# Nanobody recognition of a non-heme iron oxygenase ferredoxin subunit

The target was a non-heme iron oxygenase ferredoxin subunit from Bdellovibrionota, or possibly one domain of it: MEYKVARVDQVEPGSCLAVNAGDFELVLFCHADGSYSALEDCCSHADVQLSLGTFENGEIECVAHGARFDARTGKALCMPAVKAVASYQVKIVDQDIFIVLPN

The starting nanobody, numbered sequentially along its chain, was: DVQLVESGGGLVQPGGSLRLSCAYSGSTIGIFSFDWYRQAPGKERELVAGIWYVAAENADSTNYADSVKGRFTISRDSAKNTVYLQMNSLKPEDTAVYYCNADKRLRGRRYDYWGQGTQVTVSS

Here is the predicted structure of the unmutated complex.
């Protein structure tokens, strides 16, 4: 399933945006190079939204305990090790941003 | 819904190797990751390694606890419905029950499935 979650002018390079795609709560990243990625908006280390954290240099840092994740892959980059977060494909059609979810 | 069965545990001397297997069956639609955890006596369960597919890279990505980096390797064989943990250069500190976990995301819901665990004992 593909869900329109935002328009390109709603998220600037270097920032992220909390979005909903169906029943999924996600965070959409716009990277410094203008490319996009999306992760589930829930830190695997703590039950808090990743979108509330600090997005810098392709990494999102959770406000709780400082867990850091690769914003493209969901890979945990911190110590101690924590579970990865789910990542989702992002598609751009004209000015619309879509996220692809499993059915 | 998803069943996980670990095998390959046992008693091994320090410096030895073991390969753990996690056979999975049932509905796998929506599984985002497989992970290995371990729990030593008197300690909390801790993540050892994880494997998940990253669509942007069209490839699996992996993650490891610092204590096992360079010694342990997680992999999977989707044709055999099996996830592996290759454990080399084993230390007494690696003694624990090892658990396989599947993390499933389906229709906005999150599900964790766990195996029964397999004991690994590293003793001189």
């Amino acid at each position: 399933m593909e869900y329109k979650v935002a328009r390109v002018d709603q998220v600037e390079p270097g920032s992220c945006l909390a979005v909903n795609a169906g029943d999924f709560e996600l965070v959409l990243f716009c990277h410094a190079d203008g490319s996009y990625s999306a992760l589930e908006d829930c830190c695997s280390h703590a039950d808090v939204q990743l979108s509330l954290g600090t997005f810098e240099n392709g990494e999102i840092e959770c406000v709780a305990h400082g867990a850091r994740f690769d914003a493209r892959t969901g890979k945990a980059l911190c110590m101690p090790a924590v579970k990865a977060v789910a990542s989702y494909q992002v598609k751009i059609v004209d000015q619309d941003i879509f996220i692809v979810l499993p059915n | 819904d998803v069943q996980l069965v670990e095998s390959g545990g046992g008693l091994v001397q320090p410096g030895g190797s073991l390969r753990l297997s996690c056979a999975y069956s049932g509905s796998t639609i929506g599984i985002f990751s497989f992970d290995w955890y371990r729990q030593a006596p008197g300690k909390e369960r801790e993540l050892v390694a994880g494997i998940w597919y990253v669509a942007a890279e069209n490839a699996d990505s992996t993650n490891y606890a610092d204590s096992v980096k360079g010694r342990f390797t997680i992999s999977r064989d989707s044709a055999k419905n099996t996830v592996y943990l290759q454990m080399n250069s084993l230390k007494p500190e690696d003694t624990a029950v090892y658990y396989c976990n599947a993390d499933k995301r389906l229709r906005g819901r999150r599900y964790d499935y766990w195996g029964q665990g397999t004991q690994v004992t590293v003793s001189s």

All structures and binding outcomes here are predictions, with no experimental measurement behind them.

## 1. R110H+D112W

The CDR3 variant R110H+D112W underperformed the starting design by a wide margin in silico. Binder R110 had formed a salt bridge with target E40 and rested against C42, while binder D112 had paired with target K83. The variant could not be docked with confidence. Removing both charges was a plausible cause, though neither substitution was tested alone.

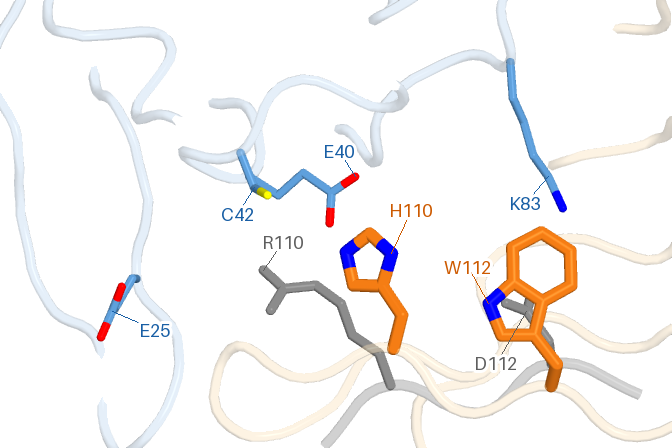
R110H+D112W near target E25, E40, C42 and K83, with old side chains in gray, new ones in orange and target residues in blue. Each close-up shows one of several predicted models, with close polar atoms joined by dashes; some don't hold up in repeat predictions, and the text doesn't count them.

## 2. D35E

D35E, in CDR1, was predicted to bind much more tightly than the starting design. The aspartate had only grazed target K83, whereas the glutamate lay against it. The extra methylene probably brought the acidic side chain within useful reach of the lysine. Binder A55 also gained a backbone hydrogen bond to target S87. This variant became the template.

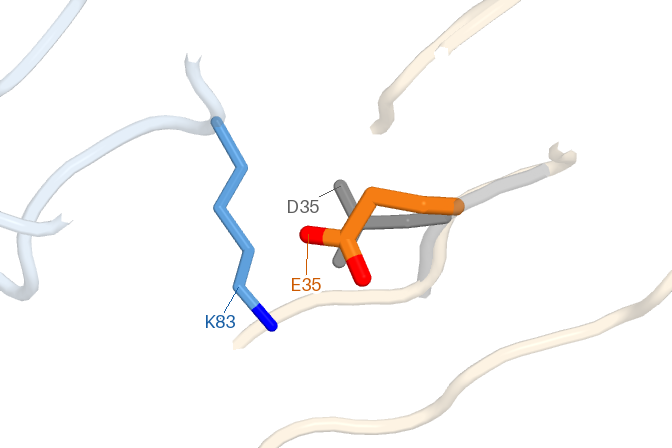
D35E beside target K83.

## 3. G108R

G108R, in CDR3, came out behind the template in the prediction. The glycine had scarcely met target D23 and F24, while the arginine formed a salt bridge with target E25, and neighboring binder R107 paired with D23. However, binder R110 left target C42, and binder N63 lost a hydrogen bond to the target's A76 backbone. The new ion pairs apparently did not repay these disturbances.

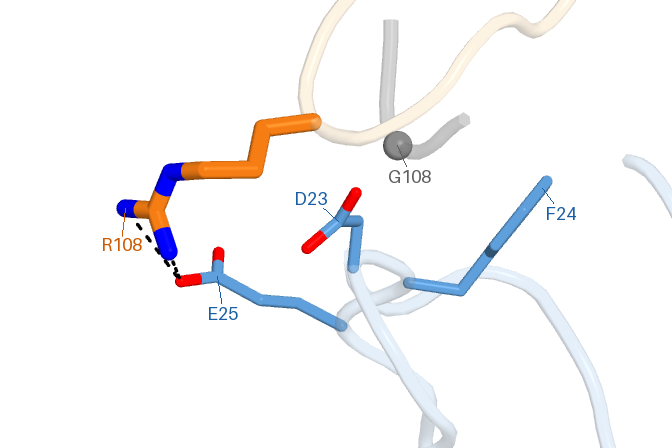
G108R with target D23, F24 and E25.

## 4. W52Y

W52Y, in CDR2, was expected to reduce affinity. The tryptophan had hydrogen-bonded to the backbone of target T73 and lain against K75 and A84; tyrosine kept only the A84 contact. Binder E35 gained a salt bridge to target K83, but the smaller ring seemed unable to replace the indole's broad surface and well-placed NH donor.

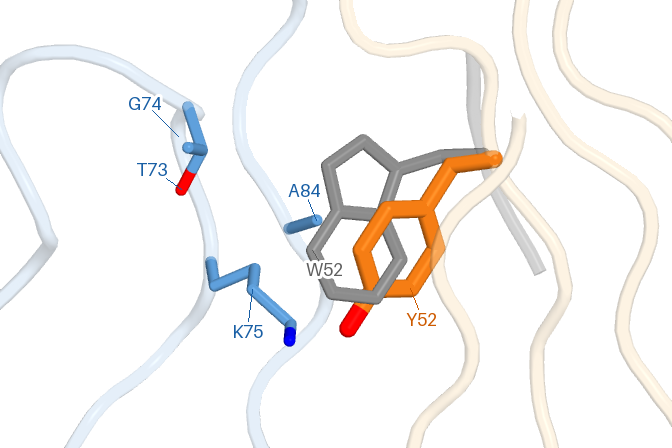
W52Y among target T73, G74, K75 and A84.

## 5. R105G

The CDR3 substitution R105G was computed to be unfavorable. The arginine's salt bridge to target E40 disappeared, and glycine merely brushed F24. Binder F32 and R110 also lost their contacts with target V85 and C42, respectively, suggesting that a substantial side chain here helped seat the surrounding interface.

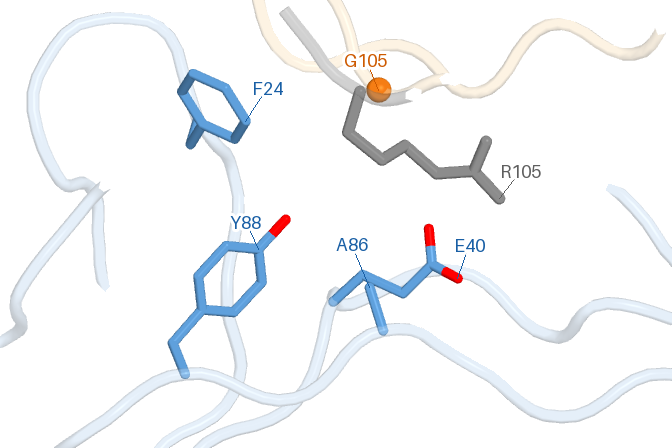
R105G with target F24, E40, A86 and Y88.

## 6. N101P+R110M

N101P+R110M, both in CDR3, fell far behind the template in the prediction. Binder N101 had hydrogen-bonded to target K83, and R110 had engaged target E40 and C42, but no reliable binding mode emerged for the variant. Proline lacks the side-chain amide and constrains the backbone, while methionine lacks arginine's charge. Either could have been responsible.

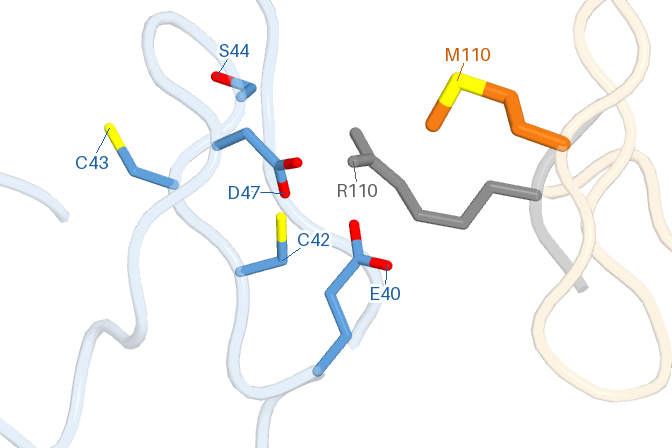
R110M near target E40, C42, C43, S44 and D47, with the variant superimposed on the earlier design's pose.

## 7. L106E

L106E, in CDR3, outperformed the template in silico. The leucine had made only glancing contact with target F24, and the glutamate had no persistent partner on the target, so the contacts did not explain the gain. The substitution was carried forward in the new template.

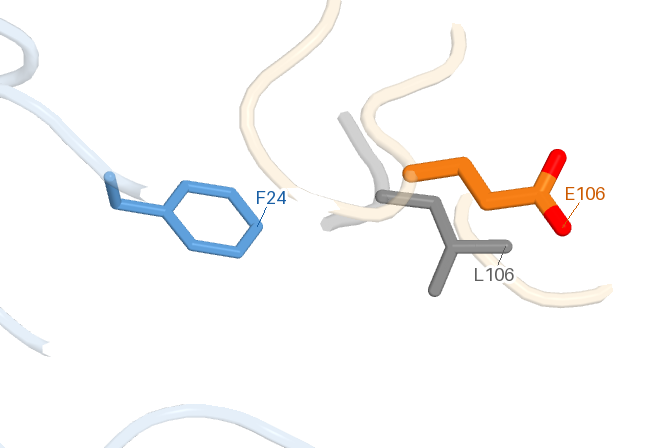
L106E near target F24.

## 8. E35Y+D103Y

E35Y+D103Y, spanning CDR1 and CDR3, was predicted to bind more weakly. Both tyrosines lay against target K83, as the acids had; Y35 also hydrogen-bonded to the target's A84 backbone, and Y103 reached S44. But the salt bridge from D103 to K83 was gone, the binder shifted, and its F32 left target V85 and A86. Despite new contacts elsewhere, aromatic bulk appeared a poor replacement for negative charge around the lysine.

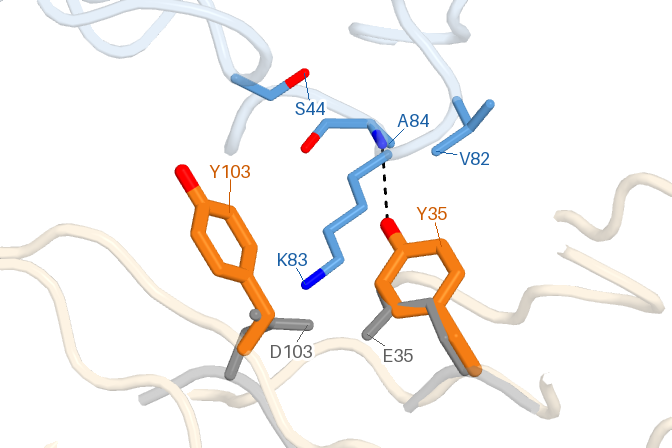
E35Y+D103Y with target S44, V82, K83 and A84.

## 9. V54T

V54T, in CDR2, was computed to be strongly unfavorable. Valine and threonine both rested against target T73, so the contacts offered no explanation. Exchanging a methyl for a hydroxyl may have imposed a desolvation cost without supplying a hydrogen bond in return.

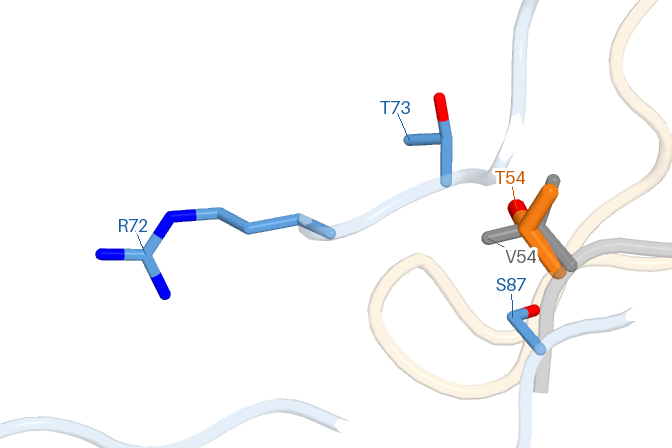
V54T with target R72, T73 and S87.

## 10. D103E+G108S

The CDR3 pair D103E+G108S was expected to reduce affinity sharply. Binder E103 preserved the salt bridge to target K83, and S108, like the glycine, hardly engaged the target. Elsewhere, binder R107 paired with target D23, R110 moved from target C42 to S44, and framework L47 left target V82. The longer acid or the loss of glycine's flexibility may have strained the loop, but their effects could not be separated.

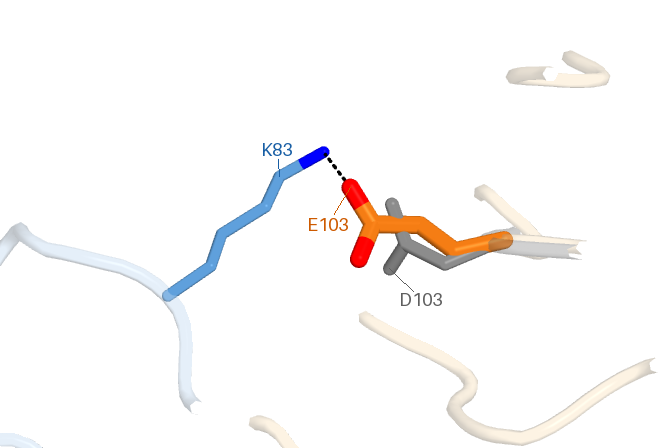
D103E beside target K83.

## 11. W52I

With W52I, the binder underperformed the template severely in silico. Like tyrosine before it, isoleucine retained target A84 but gave up K75 and the hydrogen bond to the T73 backbone. Several contacts elsewhere also rearranged. The larger penalty suggested that a flat aromatic ring supplied something that a small, branched hydrophobe could not.

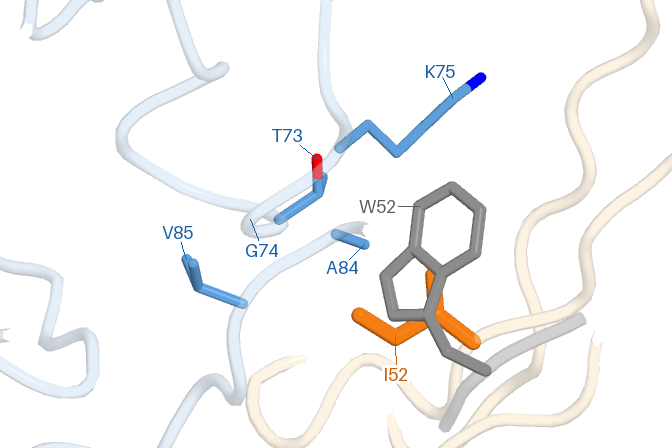
W52I among target T73, G74, K75, A84 and V85.

## 12. E57D+R105Y

E57D+R105Y was expected to enhance affinity. In CDR2, E57 had only skimmed target T73, whereas the shorter D57 formed a salt bridge with target R72. In CDR3, Y105 exchanged the arginine's salt bridge to target E40 for packing against F24, E40 and C42 and a hydrogen bond to the E25 backbone. Binder R110 still paired with E40, which may have made the exchange affordable. Neither substitution could be credited alone, and both entered the template.

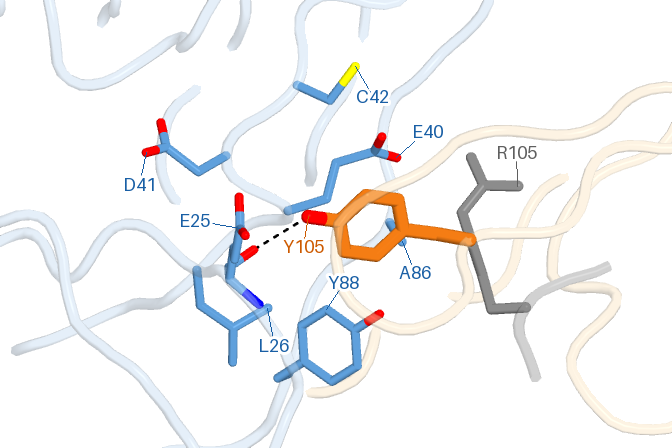
R105Y with target E25, L26, E40, D41, C42, A86 and Y88.

## 13. A55R+A56V

The prediction placed the CDR2 variant A55R+A56V far behind the template. Binder A55 had nestled against target S87, Y88 and Q89, with a backbone hydrogen bond to S87. Arginine hydrogen-bonded to the S87 backbone and reached Y88 and P102, but lost the packing against S87 and Q89. V56 stayed as marginal to target R72 as the alanine had been. This stretch of loop seemed to suit small residues, although neither substitution was isolated.

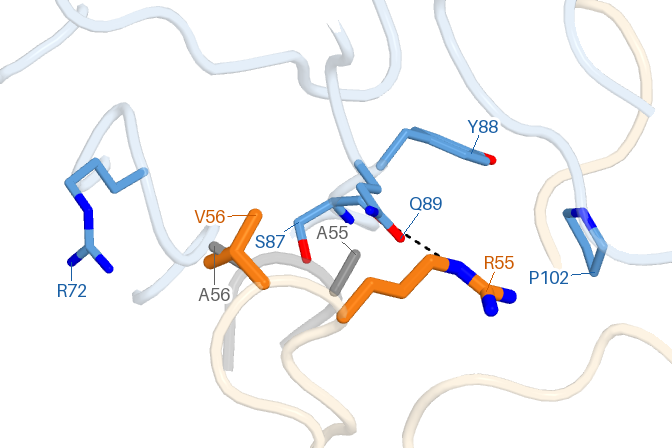
A55R+A56V with target R72, S87, Y88, Q89 and P102.

## 14. E35D+Y105S

E35D+Y105S was predicted to bind more weakly than the template. The restored aspartate again fell almost short of target K83. Serine lost the tyrosine's packing against target F24, E40 and C42, along with its hydrogen bond, and binder R110 left target C42 and S44. Both truncations plausibly contributed, in keeping with the earlier results for D35E and R105G.

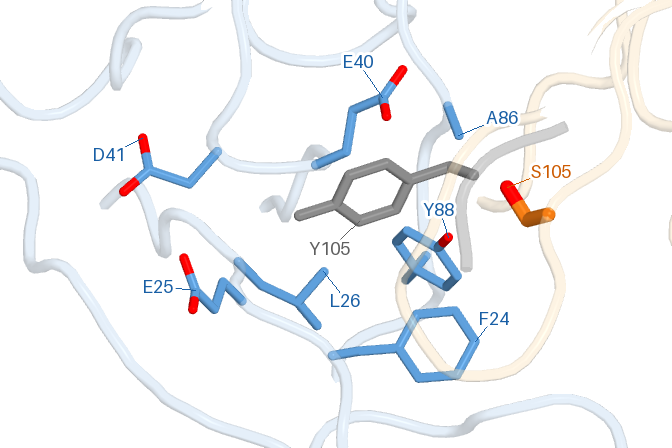
Y105S with target F24, E25, L26, E40, D41, A86 and Y88.

## 15. Y105F

Y105F performed about as well as the template in silico. Phenylalanine lost target C42 and the hydrogen bond to the E25 backbone, but kept F24 and E40 and added L26 and Y88. The ring therefore appeared to matter more than the hydroxyl. The template retained tyrosine.

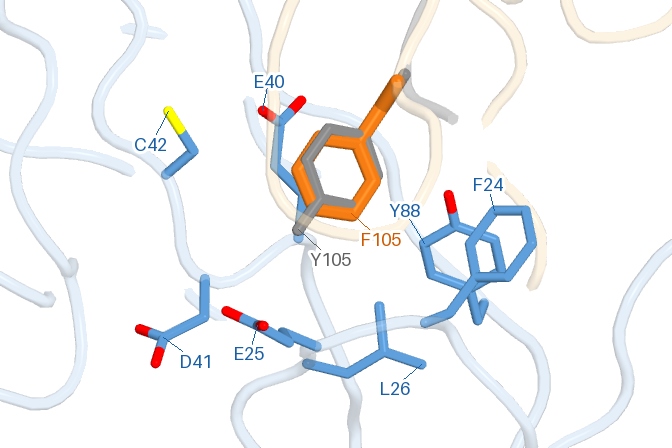
Y105F with target F24, E25, L26, E40, D41, C42 and Y88.

## 16. E35N

E35N was computed to be highly unfavorable. The shorter, neutral asparagine still lay against target K83. Binder L47 and N63 regained contacts, while F32 left target V85, R107 left D23 and Y105 lost its hydrogen bond to E25. Since aspartate had also been inferior here, the position seemed to need both glutamate's reach and its charge.

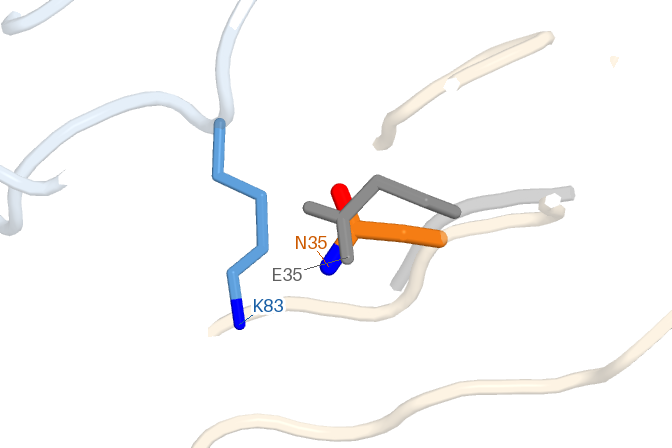
E35N beside target K83.

## The resulting design

The best design overall was variant 12, which carried D35E+E57D+R105Y+L106E. It had a confidently modelled interface and was predicted to bind much more tightly than the starting nanobody.

Its sequence was: DVQLVESGGGLVQPGGSLRLSCAYSGSTIGIFSFEWYRQAPGKERELVAGIWYVAADNADSTNYADSVKGRFTISRDSAKNTVYLQMNSLKPEDTAVYYCNADKYERGRRYDYWGQGTQVTVSS

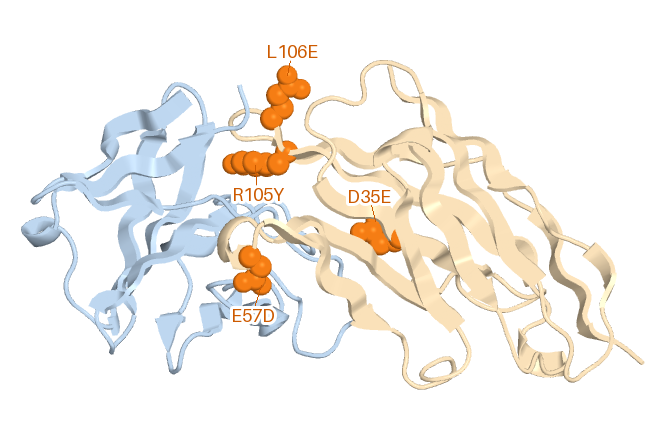
The final complex, with the target in pale blue, the binder in pale orange and the side chains that differ from the start as orange spheres.

## What the target favored

The predictions favored an acidic, polar surround for target K83, made of binder E35, N101, D103 and D112, with framework Y37 alongside. Glutamate was preferred at 35, although the other positions were altered only in pairs of substitutions.

In CDR2, they favored tryptophan at 52 against target T73, K75 and A84, and nonpolar valine at 54. The best design also kept a small A55 against target S87 to Q89, paired D57 with target R72, and rested CDR1 residue F32 on target V85 and A86.

Around target F24 and E40, tyrosine or phenylalanine served equally at binder position 105, supported by the R110 salt bridge to E40. Glutamate was preferred to leucine at 106, for reasons the contacts left open.

The predictions disfavored shrinking W52 or residue 105, making 54 polar, and variants that enlarged 55 and 56, replaced G108 or stripped charges from the partners of target K83 and E40. An added salt bridge was not enough when established contacts were lost elsewhere.